# Nanobody mutations against the S23 ribosomal protein

The nanobody covered a mostly helical surface of the S23 ribosomal protein from Bacteroidota, where polar and charged side chains lay beside leucines and tyrosines. All structures and outcomes here were predicted by computation, and none was measured.

Target sequence: MQSFRDLNCWKEARVFRNLMFELSKSFPVEENYRLVDQLVRSSRGITAAIAEGHGRYHYQENIRYCRVARGSLEETLDHLITALDCRYIAQEQLENYEKHYNTILALLNGYISYLKKRKEN

Starting nanobody: EVQLVESGGGVVQPGGSLRLSCAASGFTISSYTMYWYRQAAGIERELIASITSGGLTWYVDSVKGRFTISRDNSENTMYLQMNSLRAEDTGLYYCATPDYSNPFGNNVWGQGTLVTVSS

Predicted structure:
């Protein structure tokens, strides 16, 4: 059995979650239990959900957790837009993070499609 | 065919500088995270720097402030500028990116370029 660590969606999401952690250090201290907490939690939720789905016996359970991961990815983008609206980041920073978000989304959708094909066979 | 080729390695004195290049062919680096790894004799490869598709960078502590990763998407090439080189920087330097052609792709690796820091 291959490790979840070999999954390309997990590898890119890991890079992304670590970038979110570093970014969160730049937010005002008033945000520590608000936006910082939300951003770190949602981004770590991406990799955690991918790993948990991989550990399930059934393809449908794995797909379900991959959809949870996709939801956490979307939530993380929403938190980044919130950071823009609060002027904690610039538009250019959001655009750069969004390029990475789009890569992860494409990989995760590709993995879900792979799992659907394996489930039907 | 997807390929990565490192160049720019050589022999340099402590405190010196080198610029490594990683030329990509068979794919466009603009959409992908790119990595530099280093391998000293008898040690496993160590990730030392990465750069995202959006240009965001990360460095291992031992090279932070001395090494700079960059990319030139128009030349399909990634670089590693290495300043203030030390003896412990001696090793084989590899560029890498994940093989995105399947969900379980391992890294695509170059063959490496040797950096020797010695008096």
């Amino acid at each position: 059995m291959q490790s979840f660590r070999d999954l390309n969606c997990w590898k890119e999401a890991r890079v992304f979650r670590n970038l979110m952690f570093e970014l969160s250090k730049s937010f005002p201290v008033e945000e520590n239990y608000r936006l910082v907490d939300q951003l770190v939690r949602s981004s770590r939720g991406i990799t955690a959900a991918i790993a948990e789905g991989h550990g399930r016996y059934h393809y449908q359970e794995n797909i379900r957790y991959c959809r949870v991961a996709r939801g956490s990815l979307e939530e993380t983008l929403d938190h980044l837009i919130t950071a823009l609206d609060c002027r904690y980041i610039a538009q250019e920073q959001l655009e750069n993070y969004e390029k990475h978000y789009n890569t992860i989304l494409a990989l995760l959708n590709g993995y879900i499609s792979y799992l659907k094909k394996r489930k039907e066979n | 065919e997807v390929q990565l080729v490192e160049s720019g390695g050589g022999v340099v004195q402590p405190g010196g500088s080198l610029r490594l290049s990683c030329a990509a062919s068979g794919f466009t680096i603009s959409s992908y995270t790119m990595y530099w790894y280093r391998q000293a004799a008898g040690i496993e490869r160590e990730l030392i720097a990465s750069i995202t598709s959006g240009g965001l960078t990360w460095y291992v502590d031992s090279v932070k402030g001395r090494f700079t990763i960059s990319r030139d998407n128009s030349e399909n090439t990634m670089y590693l500028q290495m300043n203030s080189l030390r003896a412990e920087d001696t090793g084989l330097y590899y560029c890498a990116t994940p093989d995105y052609s399947n969900p379980f792709g391992n890294n695509v690796w170059g063959q490496g370029t040797l950096v020797t820091v010695s008096s």

Numbering runs sequentially along each chain and follows no antibody scheme. Target residues are marked as such, and all others are the binder's. Each mutant was compared with its parent, the best design at that point.

1. Y100→H and F104→S changed two CDR3 aromatics. Y100 had hydrogen-bonded to target E12 and lain against target N8, E12 and L107, while F104 had contacted target Q2, D6, L7, H54, Y111 and Y114. With both mutations, predicted binding was poorer. The mutant could not be placed reliably, perhaps because it had lost nonpolar surface, though neither mutation could be singled out.

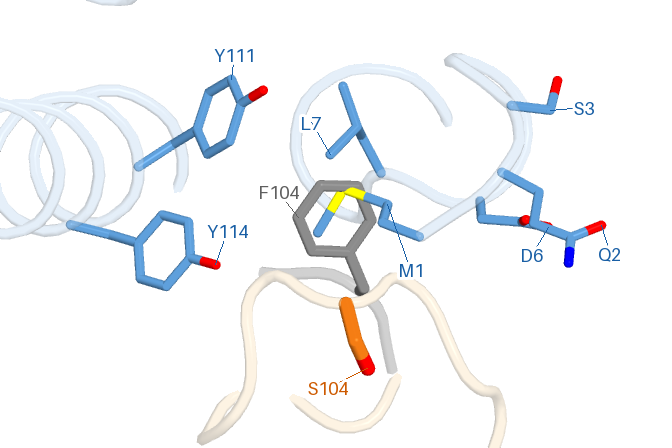
F104→S, with the old side chain in gray, the new one in orange, and target residues including L7, Y111 and Y114 in blue. Throughout, dashed lines are the polar contacts of just the one model drawn; the text counts only contacts that most of the models share.

2. P98→S replaced a CDR3 proline that only grazed target N8 and E12. The mutation greatly strengthened the modelled interaction and was carried forward. S98 hydrogen-bonded to target N8 and K11, N107 gained a hydrogen bond to target K11, and L56 settled against target N96. Serine supplied a hydroxyl and probably also let the loop adjust to this polar patch.

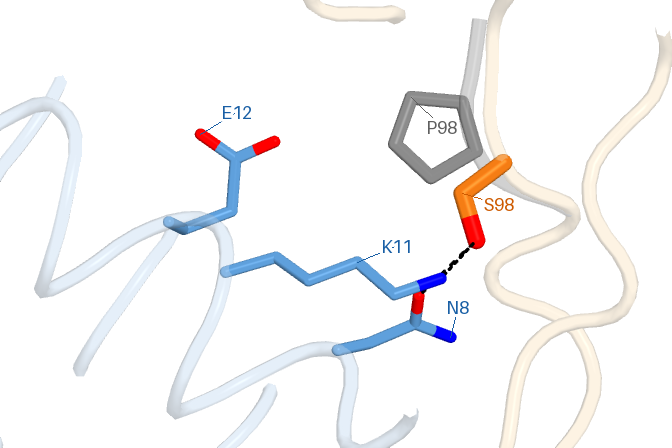
P98→S beside target N8, K11 and E12.

3. P103→G removed a CDR3 ring that rested on target Y111 and Y114, at a residue sharing a main-chain hydrogen bond with target N8. This counted as a large loss for predicted binding. No dependable pose emerged, plausibly because glycine gave up both the ring's packing and its restraint on the loop.

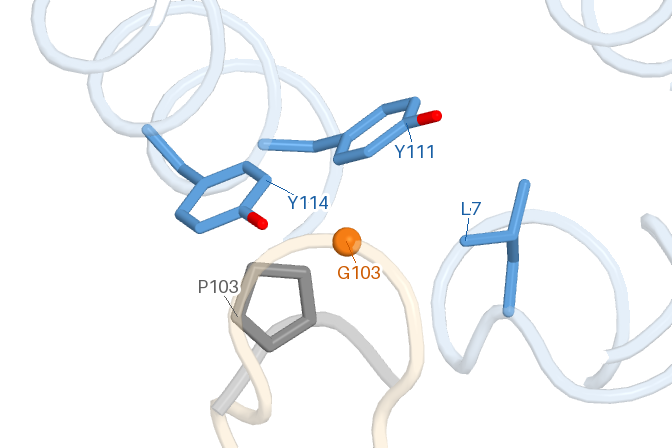
P103→G with target L7, Y111 and Y114.

4. P103→K put a long, positive side chain where the same proline had met target Y111 and Y114. In the calculations it appeared to compromise binding severely, leaving the pose uncertain. A flexible lysine was probably a poor substitute for a compact ring against aromatic surfaces.

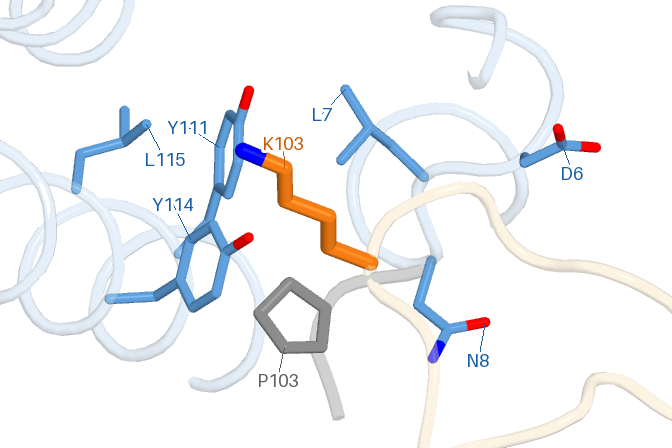
P103→K laid onto the parent's pose, near target N8, Y111 and Y114.

5. T33→L in CDR1 came with G54→E in CDR2. T33 had hydrogen-bonded to target E12, and G54 had lightly brushed target N96 and K99. Recognition of the target was expected to deteriorate sharply, and no new contacts could be trusted. Losing the threonine hydroxyl or crowding the glycine site could each have contributed.

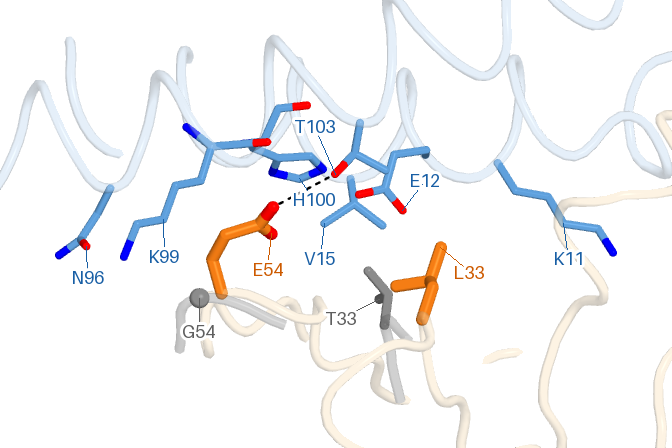
G54→E and T33→L with target residues including E12, V15, N96 and K99.

6. Y100→Q and F104→D replaced the tyrosine touching target N8, E12, T103 and L107 and the phenylalanine in the patch around target L7, Y111 and Y114. With this pair, binding was predicted to be far poorer. The mutant found no convincing pose. Lost tyrosine contacts and a carboxylate among nonpolar groups were both plausible causes.

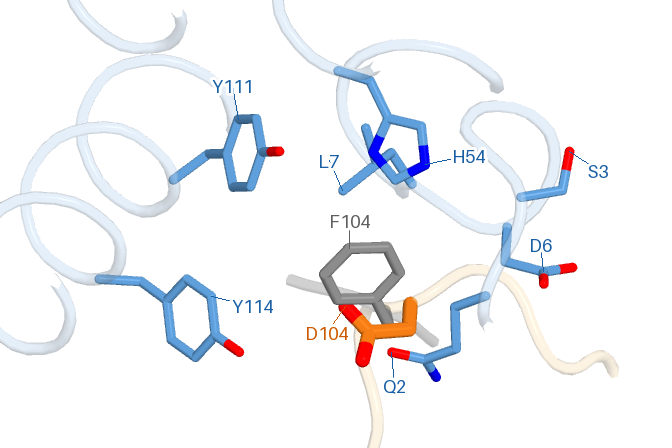
F104→D overlaid on the parent's pose, near target D6, L7, Y111 and Y114.

7. G54→K and P103→R added positive charges at the glycine skimming target N96 and K99 and the proline lying on target Y111 and Y114. Together they greatly weakened the computed interaction, and the binder's placement became unclear. Loss of the proline may have sufficed, so the effect of K54 remained unknown.

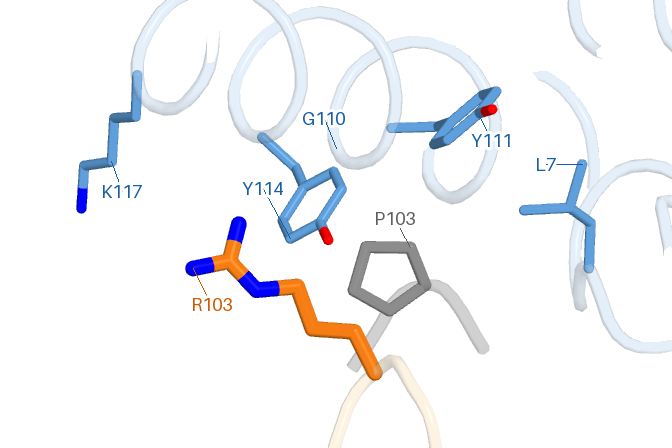
P103→R set onto the parent's pose, with target L7, Y111, Y114 and K117.

8. D99→Y changed a CDR3 residue whose backbone hydrogen-bonded to target N8. It rated as a heavy loss for predicted binding, with no reliable pose. The old contact did not explain this, since tyrosine has the same backbone groups. The aspartate may have helped shape the loop.

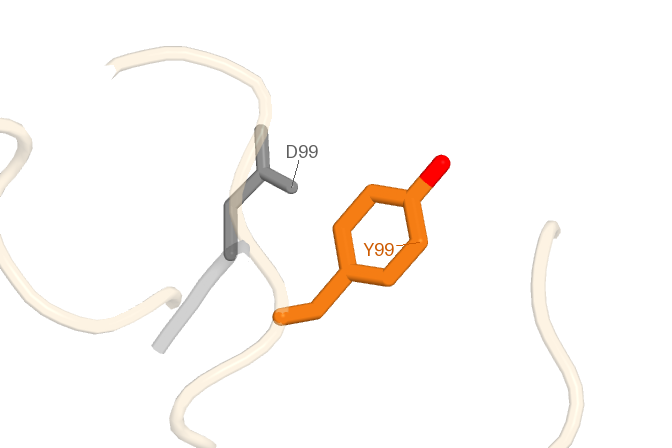
D99→Y laid onto the parent's pose, with no target residue close enough to draw.

9. P103→R, now alone, replaced the ring against target Y111 and Y114. In the model it appeared to impair binding badly, and no clear interface formed. Glycine, lysine and arginine had all fared poorly here, suggesting a need for proline's particular shape and stiffness.

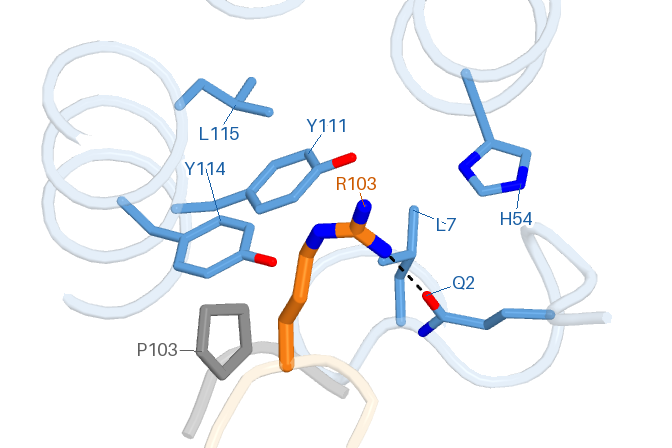
P103→R among target L7, H54, Y111 and Y114.

10. G105→E added an acidic side chain to a CDR3 glycine whose backbone hydrogen-bonded to target D6 and K11. Predicted recognition fell steeply, and the pose was unresolved. The turn may have needed glycine's flexibility, or the new charge may have been repelled by target D6.

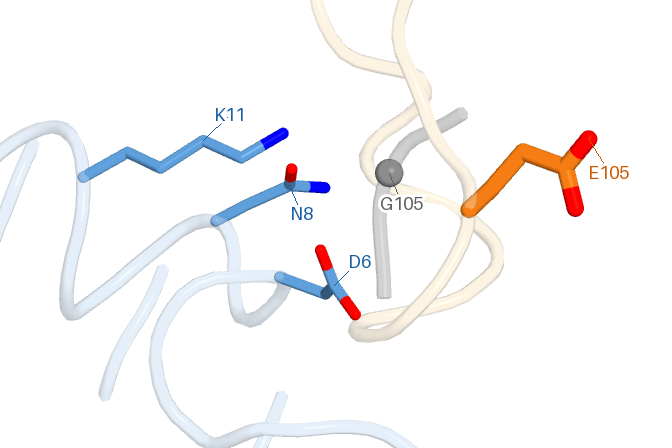
G105→E beside target D6, N8 and K11.

11. Y100→L exchanged the tyrosine that hydrogen-bonded to target E12 and lay against target N8, E12, T103 and L107. With leucine there, binding was expected to be much poorer. L100 retained only packing against target N8. Hydrophobicity alone apparently could not replace tyrosine's reach and hydrogen bonding.

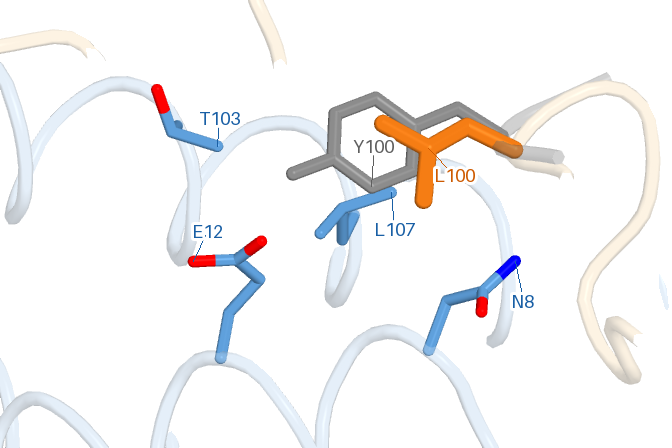
Y100→L with target N8, E12, T103 and L107.

12. Y35→V shortened a CDR1 side chain that leaned on target V15. The mutation weakened the predicted interaction by a wide margin and gave no trustworthy pose. Valine was probably too short to fill the space against the helix.

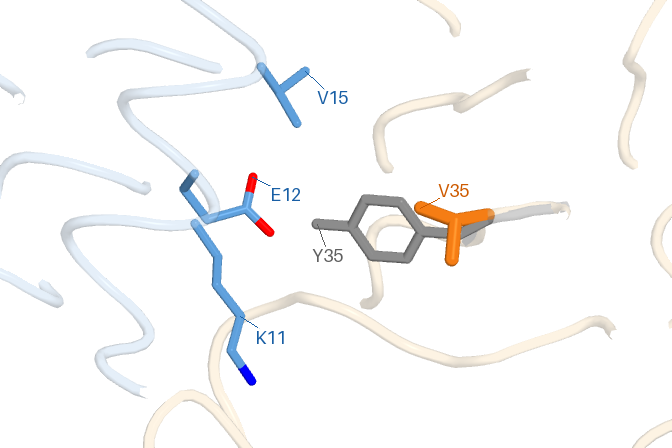
Y35→V superimposed on the parent's pose, near target K11, E12 and V15.

13. T33→N put an amide in place of the threonine that hydrogen-bonded to target E12. This was a major setback for modelled binding, and new contacts could not be assigned. Asparagine can also form hydrogen bonds, so threonine's size and geometry probably mattered as well as its polarity.

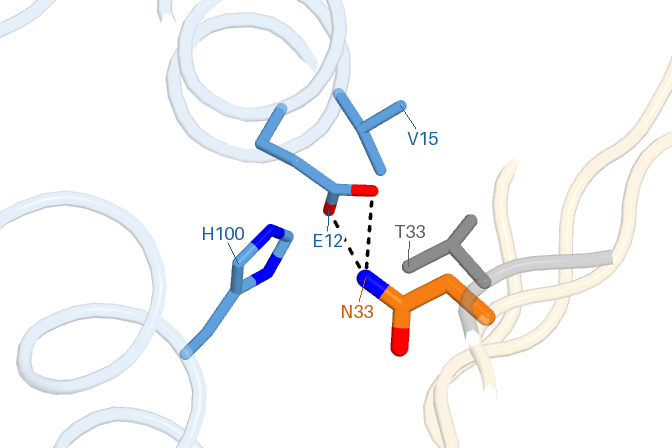
T33→N with target E12, V15 and H100.

14. T57→K lengthened a CDR2 residue in marginal contact with target L19. In the calculations it appeared to boost binding greatly, and the mutant became the parent. K57 still only grazed target L19, so the contacts did not explain the gain.

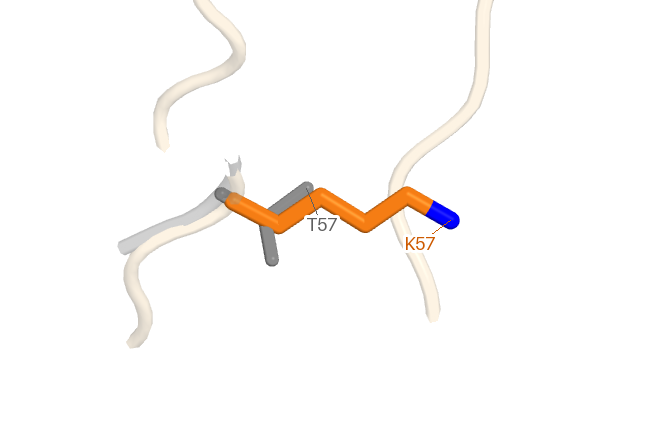
T57→K, with no target residue near enough to show.

15. Y100→L was made in the parent carrying K57, where the tyrosine contacted target N8, E12 and L107 and kept its hydrogen bond to target E12. Recognition was predicted to deteriorate greatly. Leucine again touched only target N8, suggesting that K57 had not eased the need for tyrosine.

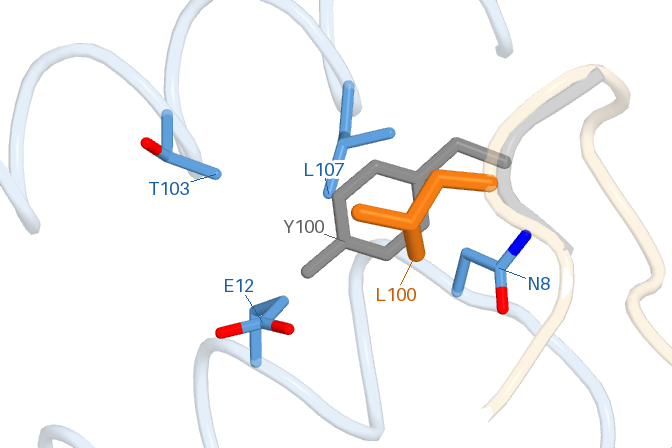
Y100→L beside target N8, E12, T103 and L107.

16. F104→V and N107→T were made together in CDR3. F104 had rested against target Q2, D6, L7, H54 and Y114, and N107 had hydrogen-bonded to target K11. With the pair, predicted binding was better, and both were kept. V104 lay against target Y111 and Y114 and formed a backbone-to-backbone hydrogen bond with target N8, while T107 retained the bond to target K11. The N106 backbone gained a hydrogen bond to target N8, and framework L47 met target R14. In exchange, S98 lost its bond to target N8, and Y100 its packing against target N8 and E12. A smaller, still hydrophobic residue at 104 may have let the loop reseat, but neither mutation was tested alone.

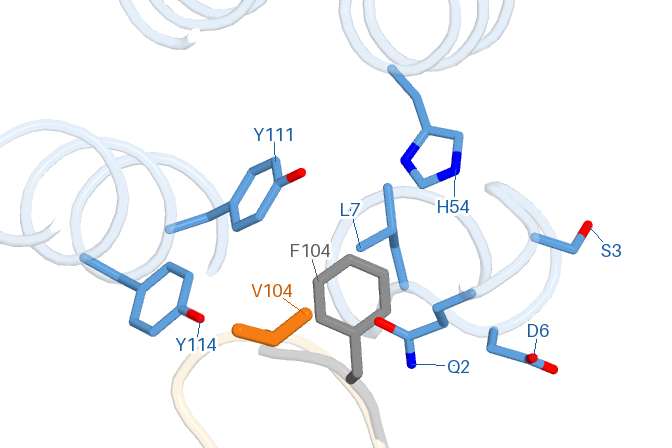
F104→V with target residues including L7, H54, Y111 and Y114.

17. D99→G removed the side chain from the residue whose backbone bonded to target N8. The mutation greatly weakened the computed interaction and left no credible pose. As with tyrosine here, the contacts offered no direct explanation, and a role for aspartate in organizing CDR3 remained an inference.

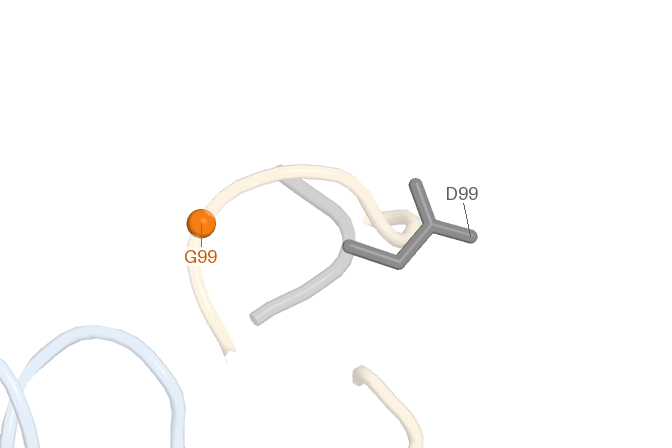
D99→G placed on the parent's pose, with no target residue within drawing range.

The best design was mutant 16, which carried T57→K, P98→S, F104→V and N107→T. Its interface was modelled with confidence, and its predicted binding was far better than that of the starting nanobody.

Final nanobody: EVQLVESGGGVVQPGGSLRLSCAASGFTISSYTMYWYRQAAGIERELIASITSGGLKWYVDSVKGRFTISRDNSENTMYLQMNSLRAEDTGLYYCATSDYSNPVGNTVWGQGTLVTVSS

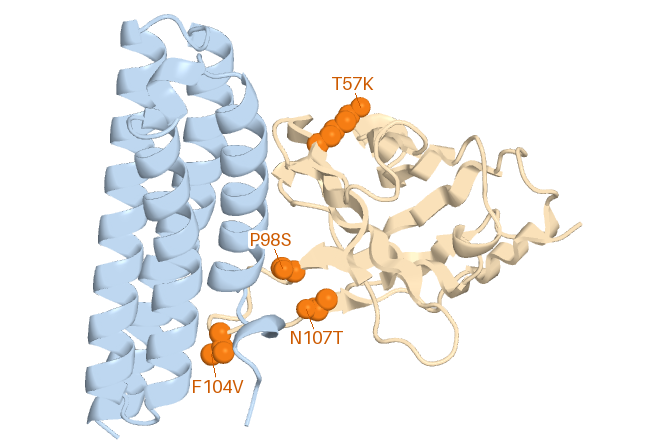
The whole final complex, with the target in pale blue, the binder in pale orange and side chains that differ from the start as orange spheres.

Against this target, the predictions favored a CDR3 that hydrogen-bonded to the polar patch of target N8, K11 and E12. Small hydroxyl residues at 98 and 107 engaged target K11, the loop's backbone engaged target N8, and Y100 joined T33 of CDR1 in bonding to target E12. Nonpolar packing completed the interface: P103 and a hydrophobic residue at 104 covered the patch at target Y111 and Y114, Y100 reached target T103 and L107, and Y35 met target V15. L56, never varied, lay against target L19, N96 and Y97. Aspartate at 99 and lysine at 57 were also favored, for reasons the contacts did not reveal.

The predictions disfavored glycine or long basic residues at 103, leucine at 100, valine at 35, asparagine at 33, glutamate at 105, and tyrosine or glycine at 99. Polar residues at 104 and charges at 54 also appeared only in poorer designs, but always alongside another mutation, so the case against them was weaker.